# Fitting a minibinder to a DUF2284 protein

A binder has to displace water from the surface it covers. That comes readily over greasy side chains, but polar groups need new hydrogen-bond partners in return. The site on this DUF2284 domain-containing protein from Katanobacteria has both kinds, spread across helices, loops and a strand.

None of these binders has been made or assayed, so every structure and outcome is a prediction.

Target sequence: MPQSLLKEGRLDIKSIAREVFFRGPVEVVCQPRIIRPLCAAAFYKHSKGCPNLGIKAGCPPRASLFTGVFEPEVYVVAVKFDLAEYVAKKRLEHSNWTQRALENPRHWQGHVRSILREACETRCRVYPDYVSVTNAEAMGVNLTDTLRNVGIILEWPPRKAVYQVSLLAKPKKCPQSG

Starting minibinder: QIEFSIFAYSRQDRMQALLQLYEILKREGVEFTAEELGEFLDDMVEKYEGKRFTAEEIVERFRKFMRR

Here is the predicted structure of the unmutated complex.
Amino acid sequence: MPQSLLKEGRLDIKSIAREVFFRGPVEVVCQPRIIRPLCAAAFYKHSKGCPNLGIKAGCPPRASLFTGVFEPEVYVVAVKFDLAEYVAKKRLEHSNWTQRALENPRHWQGHVRSILREACETRCRVYPDYVSVTNAEAMGVNLTDTLRNVGIILEWPPRKAVYQVSLLAKPKKCPQSG
Amino acid sequence: QIEFSIFAYSRQDRMQALLQLYEILKREGVEFTAEELGEFLDDMVEKYEGKRFTAEEIVERFRKFMRR
């Protein structure tokens, strides 16, 4: 098969079905004793978690608790990406790849995050008192349980669809720690 | 039916995996720290990327991991 034909047949990730959800209000599930240590452990340098732990405002232990900073009326923005469709189409380009290589989040996460960012920015222009919160887990929020309360089930590992999620919340006028 | 599949990780993916492991191990009465859980996940990714495990298999492998 000519190389130019293969190049012309490259999968356009923008053609993959995705859906943007706006849900709420929701009361966040805050479990800082469970969630903050796990968030710290999730960072790239595995054995100590976040490489800037204790330095950056967004990492534990420096992150404020969510309920001390934000009003309780919270909304969810989520992007659902059709991973199954992506993998099926990607296999046409890479028939010799394993299923695991085709599913690798490196291929699609940046695209999905960009859609999420745009959706959040659009909503915050309409509701200027609200901000997008991308570090809710560092602030003690159990996102999995919070999203379940608005009917969004985060599956791990993702097989059919994946979600990328942000909270929209209104900062308190007089925020309090803890 | 609970299945755990090992992927190469972003930070968000690692957080979801760690929370799932936490729930599995806590349900079975296993004691651990978040750091130990992170080390276990890294070991599983290194050795078993692409494999699927039941909750029971995870608990058994974690117990063996902690004896080392």
């Amino acid at each position: 098969m000519p190389q130019s034909l293969l190049k012309e047949g490259r999968l356009d990730i923008k053609s993959i079905a995705r859906e943007v959800f706006f849900r709420g209000p929701v009361e966040v599930v805050c479990q800082p004793r469970i969630i903050r240590p796990l968030c710290a452990a999730a960072f790239y340098k595995h054995s100590k978690g976040c490489p800037n732990l204790g330095i950056k405002a967004g990492c534990p232990p420096r992150a404020s608790l969510f309920t001390g900073v934000f009003e309780p009326e919270v909304y969810v923005v989520a992007v659902k990406f059709d991973l199954a469709e992506y993998v099926a189409k990607k296999r046409l380009e890479h028939s010799n790849w394993t299923q695991r290589a085709l599913e690798n989040p490196r291929h699609w996460q940046g695209h999905v995050r960009s859609i999420l960012r745009e959706a959040c920015e659009t909503r915050c222009r309409v509701y200027p008192d609200y901000v997008s919160v991308t570090n809710a887990e560092a602030m003690g929020v159990n996102l999995t349980d919070t999203l379940r309360n608005v009917g969004i089930i985060l599956e791990w590992p993702p097989r059919k669809a994946v979600y990328q999620v942000s909270l929209l919340a209104k900062p308190k006028k007089c925020p309090q720690s803890g | 039916q609970i299945e755990f599949s090992i992927f190469a990780y972003s930070r968000q993916d690692r957080m979801q995996a760690l929370l799932q492991l936490y729930e599995i191990l806590k349900r079975e009465g296993v004691e651990f720290t978040a750091e130990e859980l992170g080390e276990f996940l890294d070991d599983m990714v290194e050795k078993y990327e692409g494999k699927r495990f039941t909750a029971e298999e995870i608990v058994e492998r974690f117990r063996k991991f902690m004896r080392r």

Every edit is to the binder. Each variant is built on and compared with the reference, the best design so far.

## Variant 1

Problem: What comes of threonine in place of Glu3 and leucine in place of Gln16? Glu3 grazes the target's Trp156 and Pro157, while helical Gln16 hydrogen-bonds to target Thr144 and touches Trp156.

Solution: Predicted affinity rises sharply, and this becomes the reference. Thr3 forms a backbone hydrogen bond to Trp156, and Leu16 nestles against the target's Thr144, Leu154, Glu155 and Trp156. That largely nonpolar patch plausibly suits leucine, though either edit could be responsible.

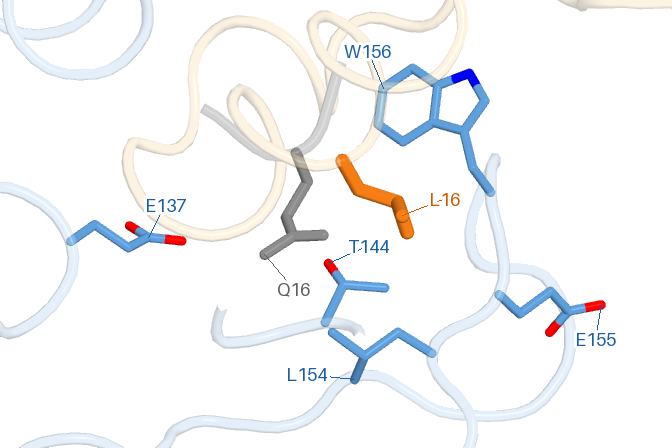
Leucine (orange) in place of Gln16 (gray), with target Thr144, Leu154 and Trp156 (blue). The close-ups each come from a single predicted structure, whose polar contacts are dashed; the text counts only contacts that most of the models share.

## Variant 2

Problem: Thr3 bonds to target Trp156, and Gln12 to the backbone of target Val165. How do tryptophan in place of Thr3 and serine in place of Gln12 fare?

Solution: Predicted affinity falls steeply. Neither new residue keeps a stable contact. Tryptophan may be too bulky here, and serine too short to reach the strand.

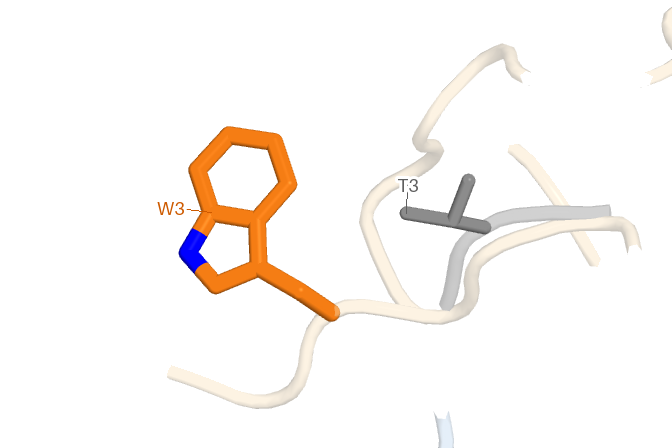
Tryptophan in place of Thr3, with the old binder overlaid on the new pose and no target residue near enough to draw.

## Variant 3

Problem: What about serine in place of Asp13 and phenylalanine in place of Leu16? Asp13 skims the target's Trp156 and Val162, and Leu16 covers the Leu154 patch.

Solution: Predicted affinity falls. Ser13 touches Trp156 and Phe16 keeps leucine's partners, but binder Ser10 loses its hydrogen bond to target Gln109. The larger ring may nudge the helix.

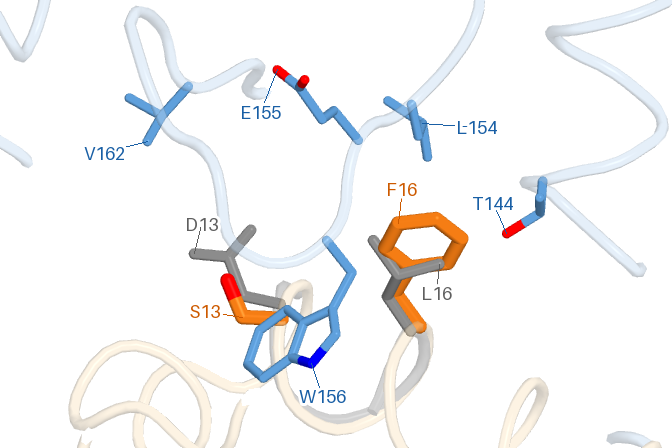
Phenylalanine in place of Leu16 and serine in place of Asp13, near target Leu154, Trp156 and Val162.

## Variant 4

Problem: Loop residue Ser10 hydrogen-bonds to target Gln109, and Arg11 leans on target Phe43. What follows from tyrosine in place of Ser10 and isoleucine in place of Arg11?

Solution: The fall in predicted affinity is large. Ile11 still meets Phe43, while Tyr10 lies against target Pro105 and Gln109 without the hydrogen bond. Leaving that amide unpaired may contribute.

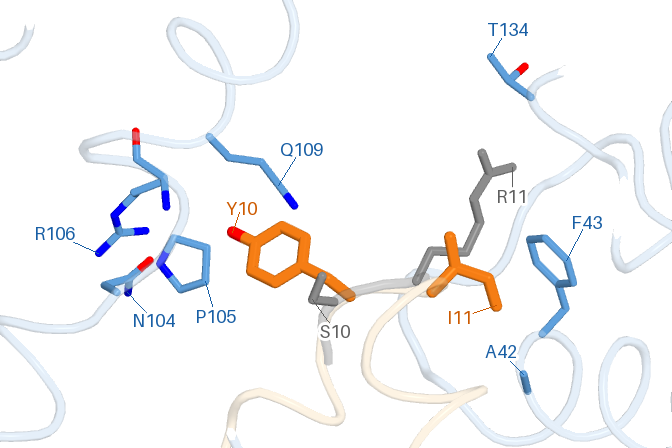
Isoleucine in place of Arg11 and tyrosine in place of Ser10, with target Phe43, Pro105 and Gln109.

## Variant 5

Problem: Ser5, Asp13 and Gln20 all border target Trp156, and Phe7 reaches across target Glu103, Trp108 and Pro158, among others. What happens with tyrosine in place of Ser5, isoleucine in place of Phe7, glutamate in place of Asp13 and phenylalanine in place of Gln20?

Solution: Predicted affinity falls. Tyr5 gains a hydrogen bond to target Arg159 and Phe20 stays on Trp156, but Ile7 and Glu13 only brush the surface. Ser10 again loses Gln109. No single cause can be separated out.

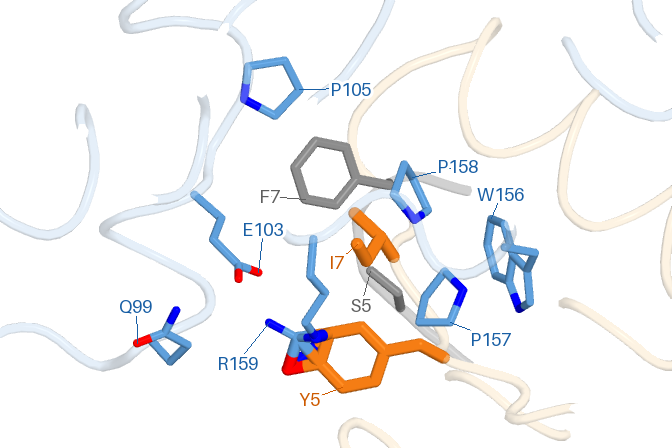
Isoleucine in place of Phe7 and tyrosine in place of Ser5, beside target Glu103, Pro157 and Arg159.

## Variant 6

Problem: How does the design respond to asparagine in place of Ser10 and tyrosine in place of Asp13? Ser10 bonds to target Gln109, while Asp13 hardly reaches target Trp156 and Val162.

Solution: Predicted affinity rises, and both edits enter the reference. Asn10 hydrogen-bonds to the target's Gln109 and Gln164. Tyr13 settles against target Trp156, Pro158 and Val162 and bonds to the backbone of Tyr163. Both residues appear to combine closer packing with polar pairing.

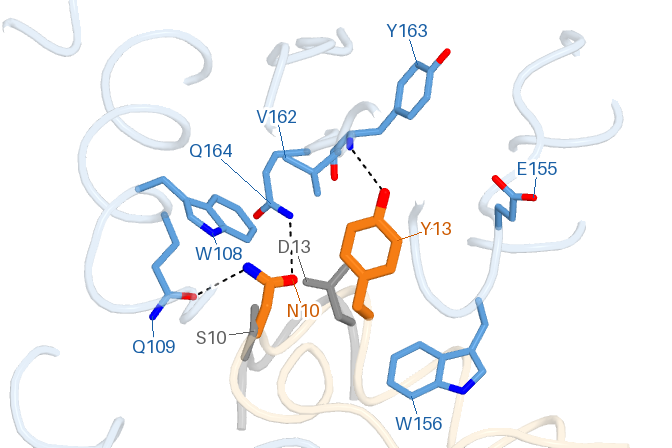
Tyrosine in place of Asp13 and asparagine in place of Ser10, among target Gln109, Trp156, Tyr163 and Gln164.

## Variant 7

Problem: Arg11 touches target Phe43, and Met15 spans the target's Ile35, Leu38, Cys39, Ala42 and Glu137. What do isoleucine in place of Arg11 and valine in place of Met15 do?

Solution: They bring a fall in predicted affinity. Ile11 adds target Ala42, but Val15 retains only Glu137. Valine probably lacks the reach, and both new β-branched residues are poorer helix formers.

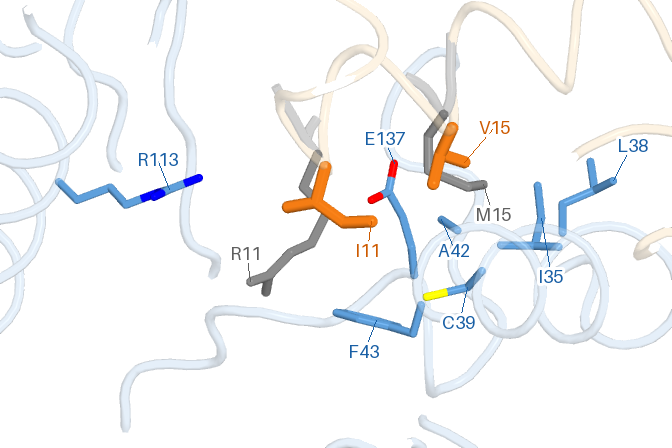
Valine in place of Met15 and isoleucine in place of Arg11, facing target Leu38, Phe43 and Glu137.

## Variant 8

Problem: What is the effect of alanine in place of Thr3 and glutamate in place of Lys51? Thr3 holds target Trp156 through its backbone, and Lys51 has no lasting partner.

Solution: Predicted affinity holds about level, so the reference stands. Ala3 keeps the bond and touches target Pro157, while Glu51 stays free. A backbone bond evidently does not need threonine's hydroxyl.

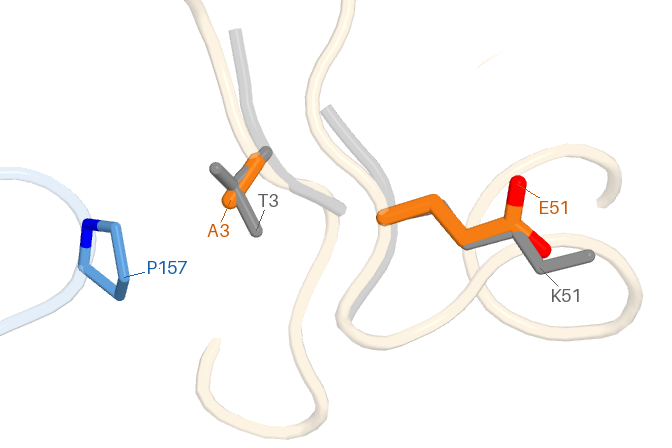
Alanine in place of Thr3 and glutamate in place of Lys51, with target Pro157.

## Variant 9

Problem: Neither Leu25 in the first helix nor Glu35 in the second steadily meets the target. What about phenylalanine in place of Leu25 and alanine in place of Glu35?

Solution: Predicted affinity is essentially unchanged, and neither edit is kept. Phe25 finds no partner and Ala35 only grazes target Ala41, so both seem peripheral.

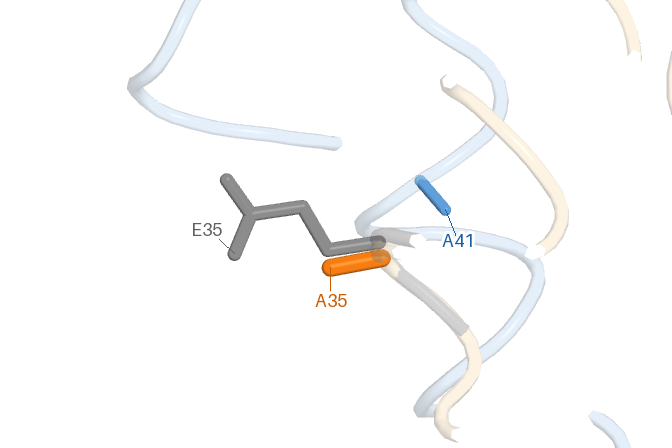
Alanine in place of Glu35, near target Ala41.

## Variant 10

Problem: Met15 and Leu18 lie along the target helix carrying Ala42. How do leucine in place of Met15 and alanine in place of Leu18 compare?

Solution: Predicted affinity falls. Leu15 misses the target's Ile35 and Cys39, and Ala18 gives up Ala41 and Ala42. Shorter side chains likely leave gaps between the helices.

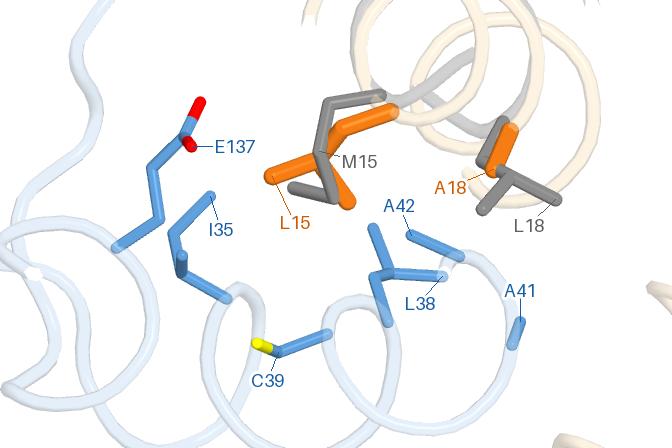
Leucine in place of Met15 and alanine in place of Leu18, opposite target Ile35, Cys39, Ala41 and Ala42.

## Variant 11

Problem: Gln12 bonds to the backbone of target Tyr163 and Val165, and Tyr13 to that of Tyr163. What results from leucine in place of Gln12 and isoleucine in place of Tyr13?

Solution: Predicted affinity falls a long way. Leu12 meets the target's Leu143, Leu154 and Val165, and Ile13 keeps tyrosine's nonpolar neighbors, but the hydrogen bonds vanish. Hydrocarbon probably buries the strand's polar groups without satisfying them.

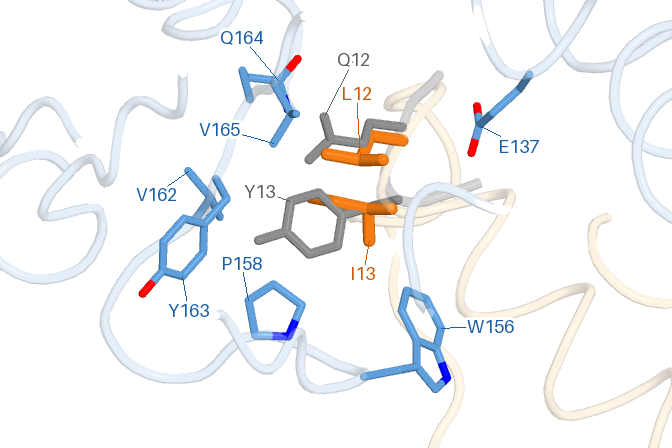
Leucine in place of Gln12 and isoleucine in place of Tyr13, along target Val162, Tyr163 and Val165.

## Variant 12

Problem: What happens with glycine in place of Tyr13 and proline in place of Leu18? Tyr13 sits between target Trp156 and the strand, and Leu18 covers target Ala41 and Ala42.

Solution: Predicted affinity falls sharply, and the binder cannot be placed reliably. Contacts therefore offer no explanation, but glycine tends to loosen a helix and proline to kink it.

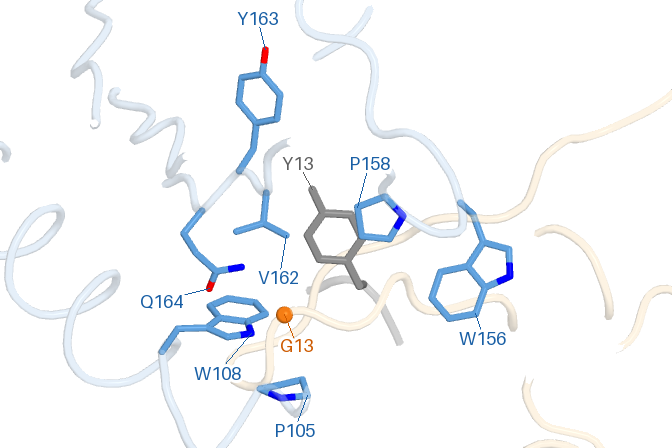
Glycine in place of Tyr13, overlaid on the reference's pose, with target Trp156, Pro158 and Tyr163.

## Variant 13

Problem: Leu19 touches target Ile35 and Leu38, and Glu49 forms a salt bridge with target Arg100. What of isoleucine in place of Leu19 and aspartate in place of Glu49?

Solution: Predicted affinity stays about the same, as does the reference. Ile19 keeps Ile35 and Asp49 keeps the salt bridge, so the essential chemistry seems preserved.

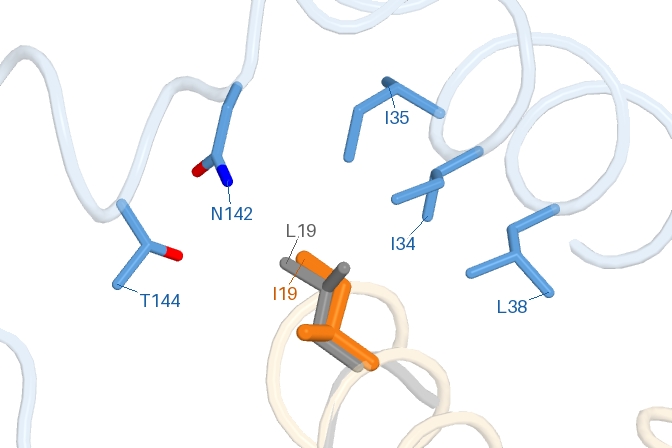
Isoleucine in place of Leu19, by target Ile35 and Leu38.

## Variant 14

Problem: In the binder's opening loop, Ile6, Tyr9 and Asn10 surround target Pro105, and Phe7 reaches Trp108 and Pro158. Tyr9 also bonds to target Arg100, and Asn10 to Gln109 and Gln164. How do leucine in place of Ile6, glutamine in place of Phe7, tryptophan in place of Tyr9 and tyrosine in place of Asn10 fare?

Solution: Predicted affinity falls heavily. Leu6 keeps its partners and Gln7 bonds to the backbone of target Glu103, but Trp9 scarcely reaches Arg100. Tyr10 bonds to Gln164 but, as in variant 4, not to Gln109, one possible cause among several.

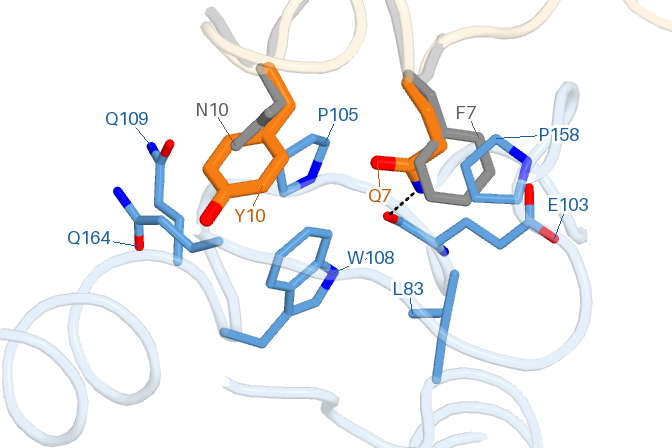
Glutamine in place of Phe7 and tyrosine in place of Asn10, near target Glu103, Gln109 and Gln164.

## Variant 15

Problem: Gln20 rests on target Trp156, and Tyr22 on target Ile34 and Leu38. What about histidine in place of Gln20 and phenylalanine in place of Tyr22?

Solution: There is no clear change in predicted affinity, and the reference remains. His20 keeps Trp156 and Phe22 keeps Ile34, suggesting that tyrosine's hydroxyl is dispensable.

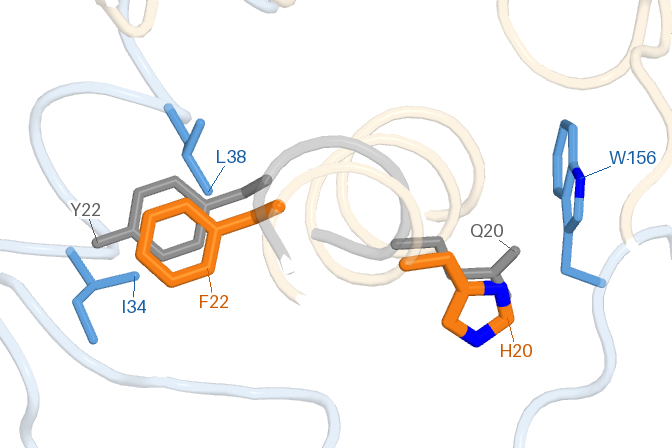
Phenylalanine in place of Tyr22 and histidine in place of Gln20, with target Ile34, Leu38 and Trp156.

## Variant 16

Problem: Ile2 grazes target Trp156, Thr3 bonds to it, Phe7 contacts it and much else, and Glu23 has no steady partner. What comes of tryptophan in place of Ile2, alanine in place of Thr3, serine in place of Phe7 and tyrosine in place of Glu23?

Solution: Predicted affinity rises, giving a new reference. Trp2 lies against Trp156, Ala3 keeps the backbone bond, and Tyr23 brushes target Gln31 and Ile34. Ser7 retains only Trp156 and Pro158, while binder Val45 gains a backbone bond to target Arg100. The new aromatic contact or a resettled loop may help, but neither is isolated.

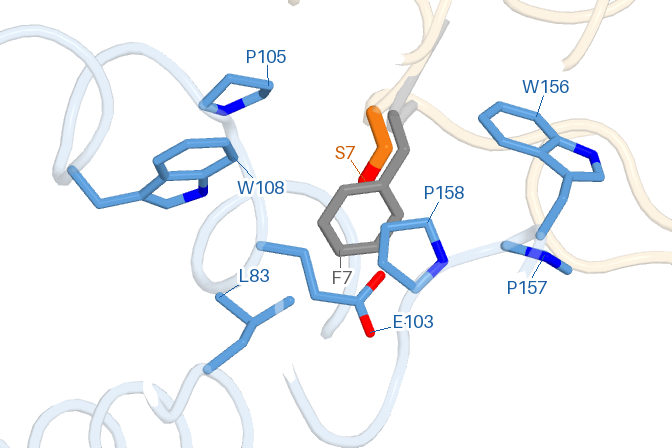
Serine in place of Phe7, among target Glu103, Trp108, Trp156 and Pro158.

## Variant 17

Problem: Gln12 bonds to the target strand, Arg14 touches target Ala42, Leu19 meets target Ile35 and Leu38, and Glu49 pairs with target Arg100. What follows from asparagine in place of Gln12, phenylalanine in place of Arg14, serine in place of Leu19 and aspartate in place of Glu49?

Solution: Predicted affinity falls steeply, with no dependable binding arrangement to inspect. Aspartate was tolerated in variant 13, so suspicion rests on the others. Asparagine may fall short of the strand, and serine sheds nonpolar surface.

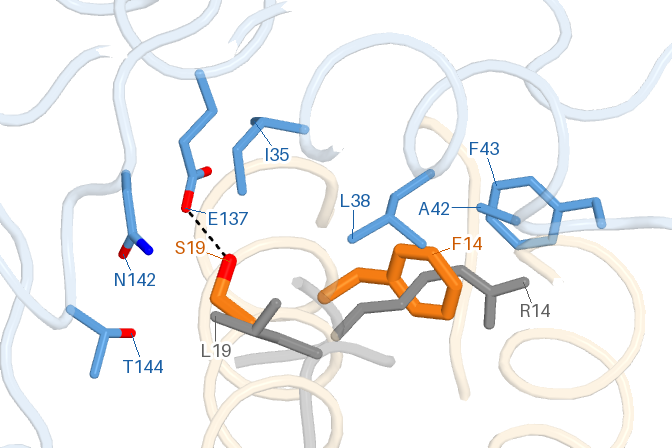
Serine in place of Leu19 and phenylalanine in place of Arg14, with target Ile35, Leu38 and Ala42.

## What this target wants

The best design is variant 16, which builds on variants 1 and 6. Its interface is modelled with confidence, and its predicted affinity is far above the start's.

Final sequence: QWAFSISAYNRQYRMLALLQLYYILKREGVEFTAEELGEFLDDMVEKYEGKRFTAEEIVERFRKFMRR

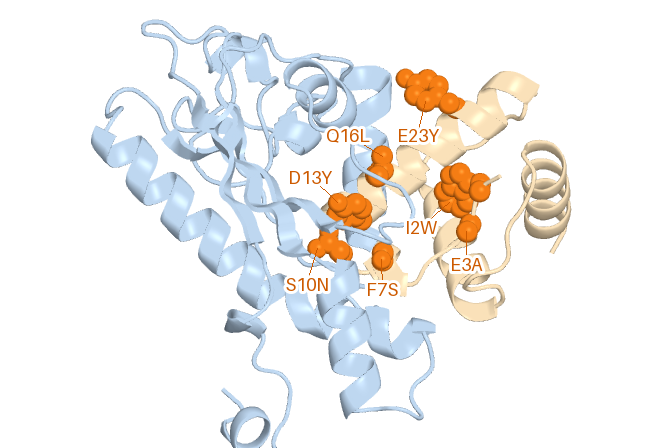
The final complex, with the target pale blue, the binder pale orange and side chains that differ from the start as orange spheres.

The predictions favor surrounding the target's Trp156 with the binder's Trp2, Tyr13 and Leu16, plus a small residue at position 3 that bonds through its backbone. They also favor polar partners for polar groups: Asn10 for target Gln109 and Gln164, and Gln12 and Tyr13 for the strand backbone. Against the target helix from Ile35 to Ala42, they prefer methionine's reach at binder position 15 and substantial aliphatic side chains at 18 and 19. Either acid at position 49 can pair with target Arg100.

Because edits came in groups, these preferences are inferences. The predictions argue against replacing Gln12, against tyrosine at position 10, isoleucine at 11 or tryptophan at 3, and against glycine or proline within the first helix.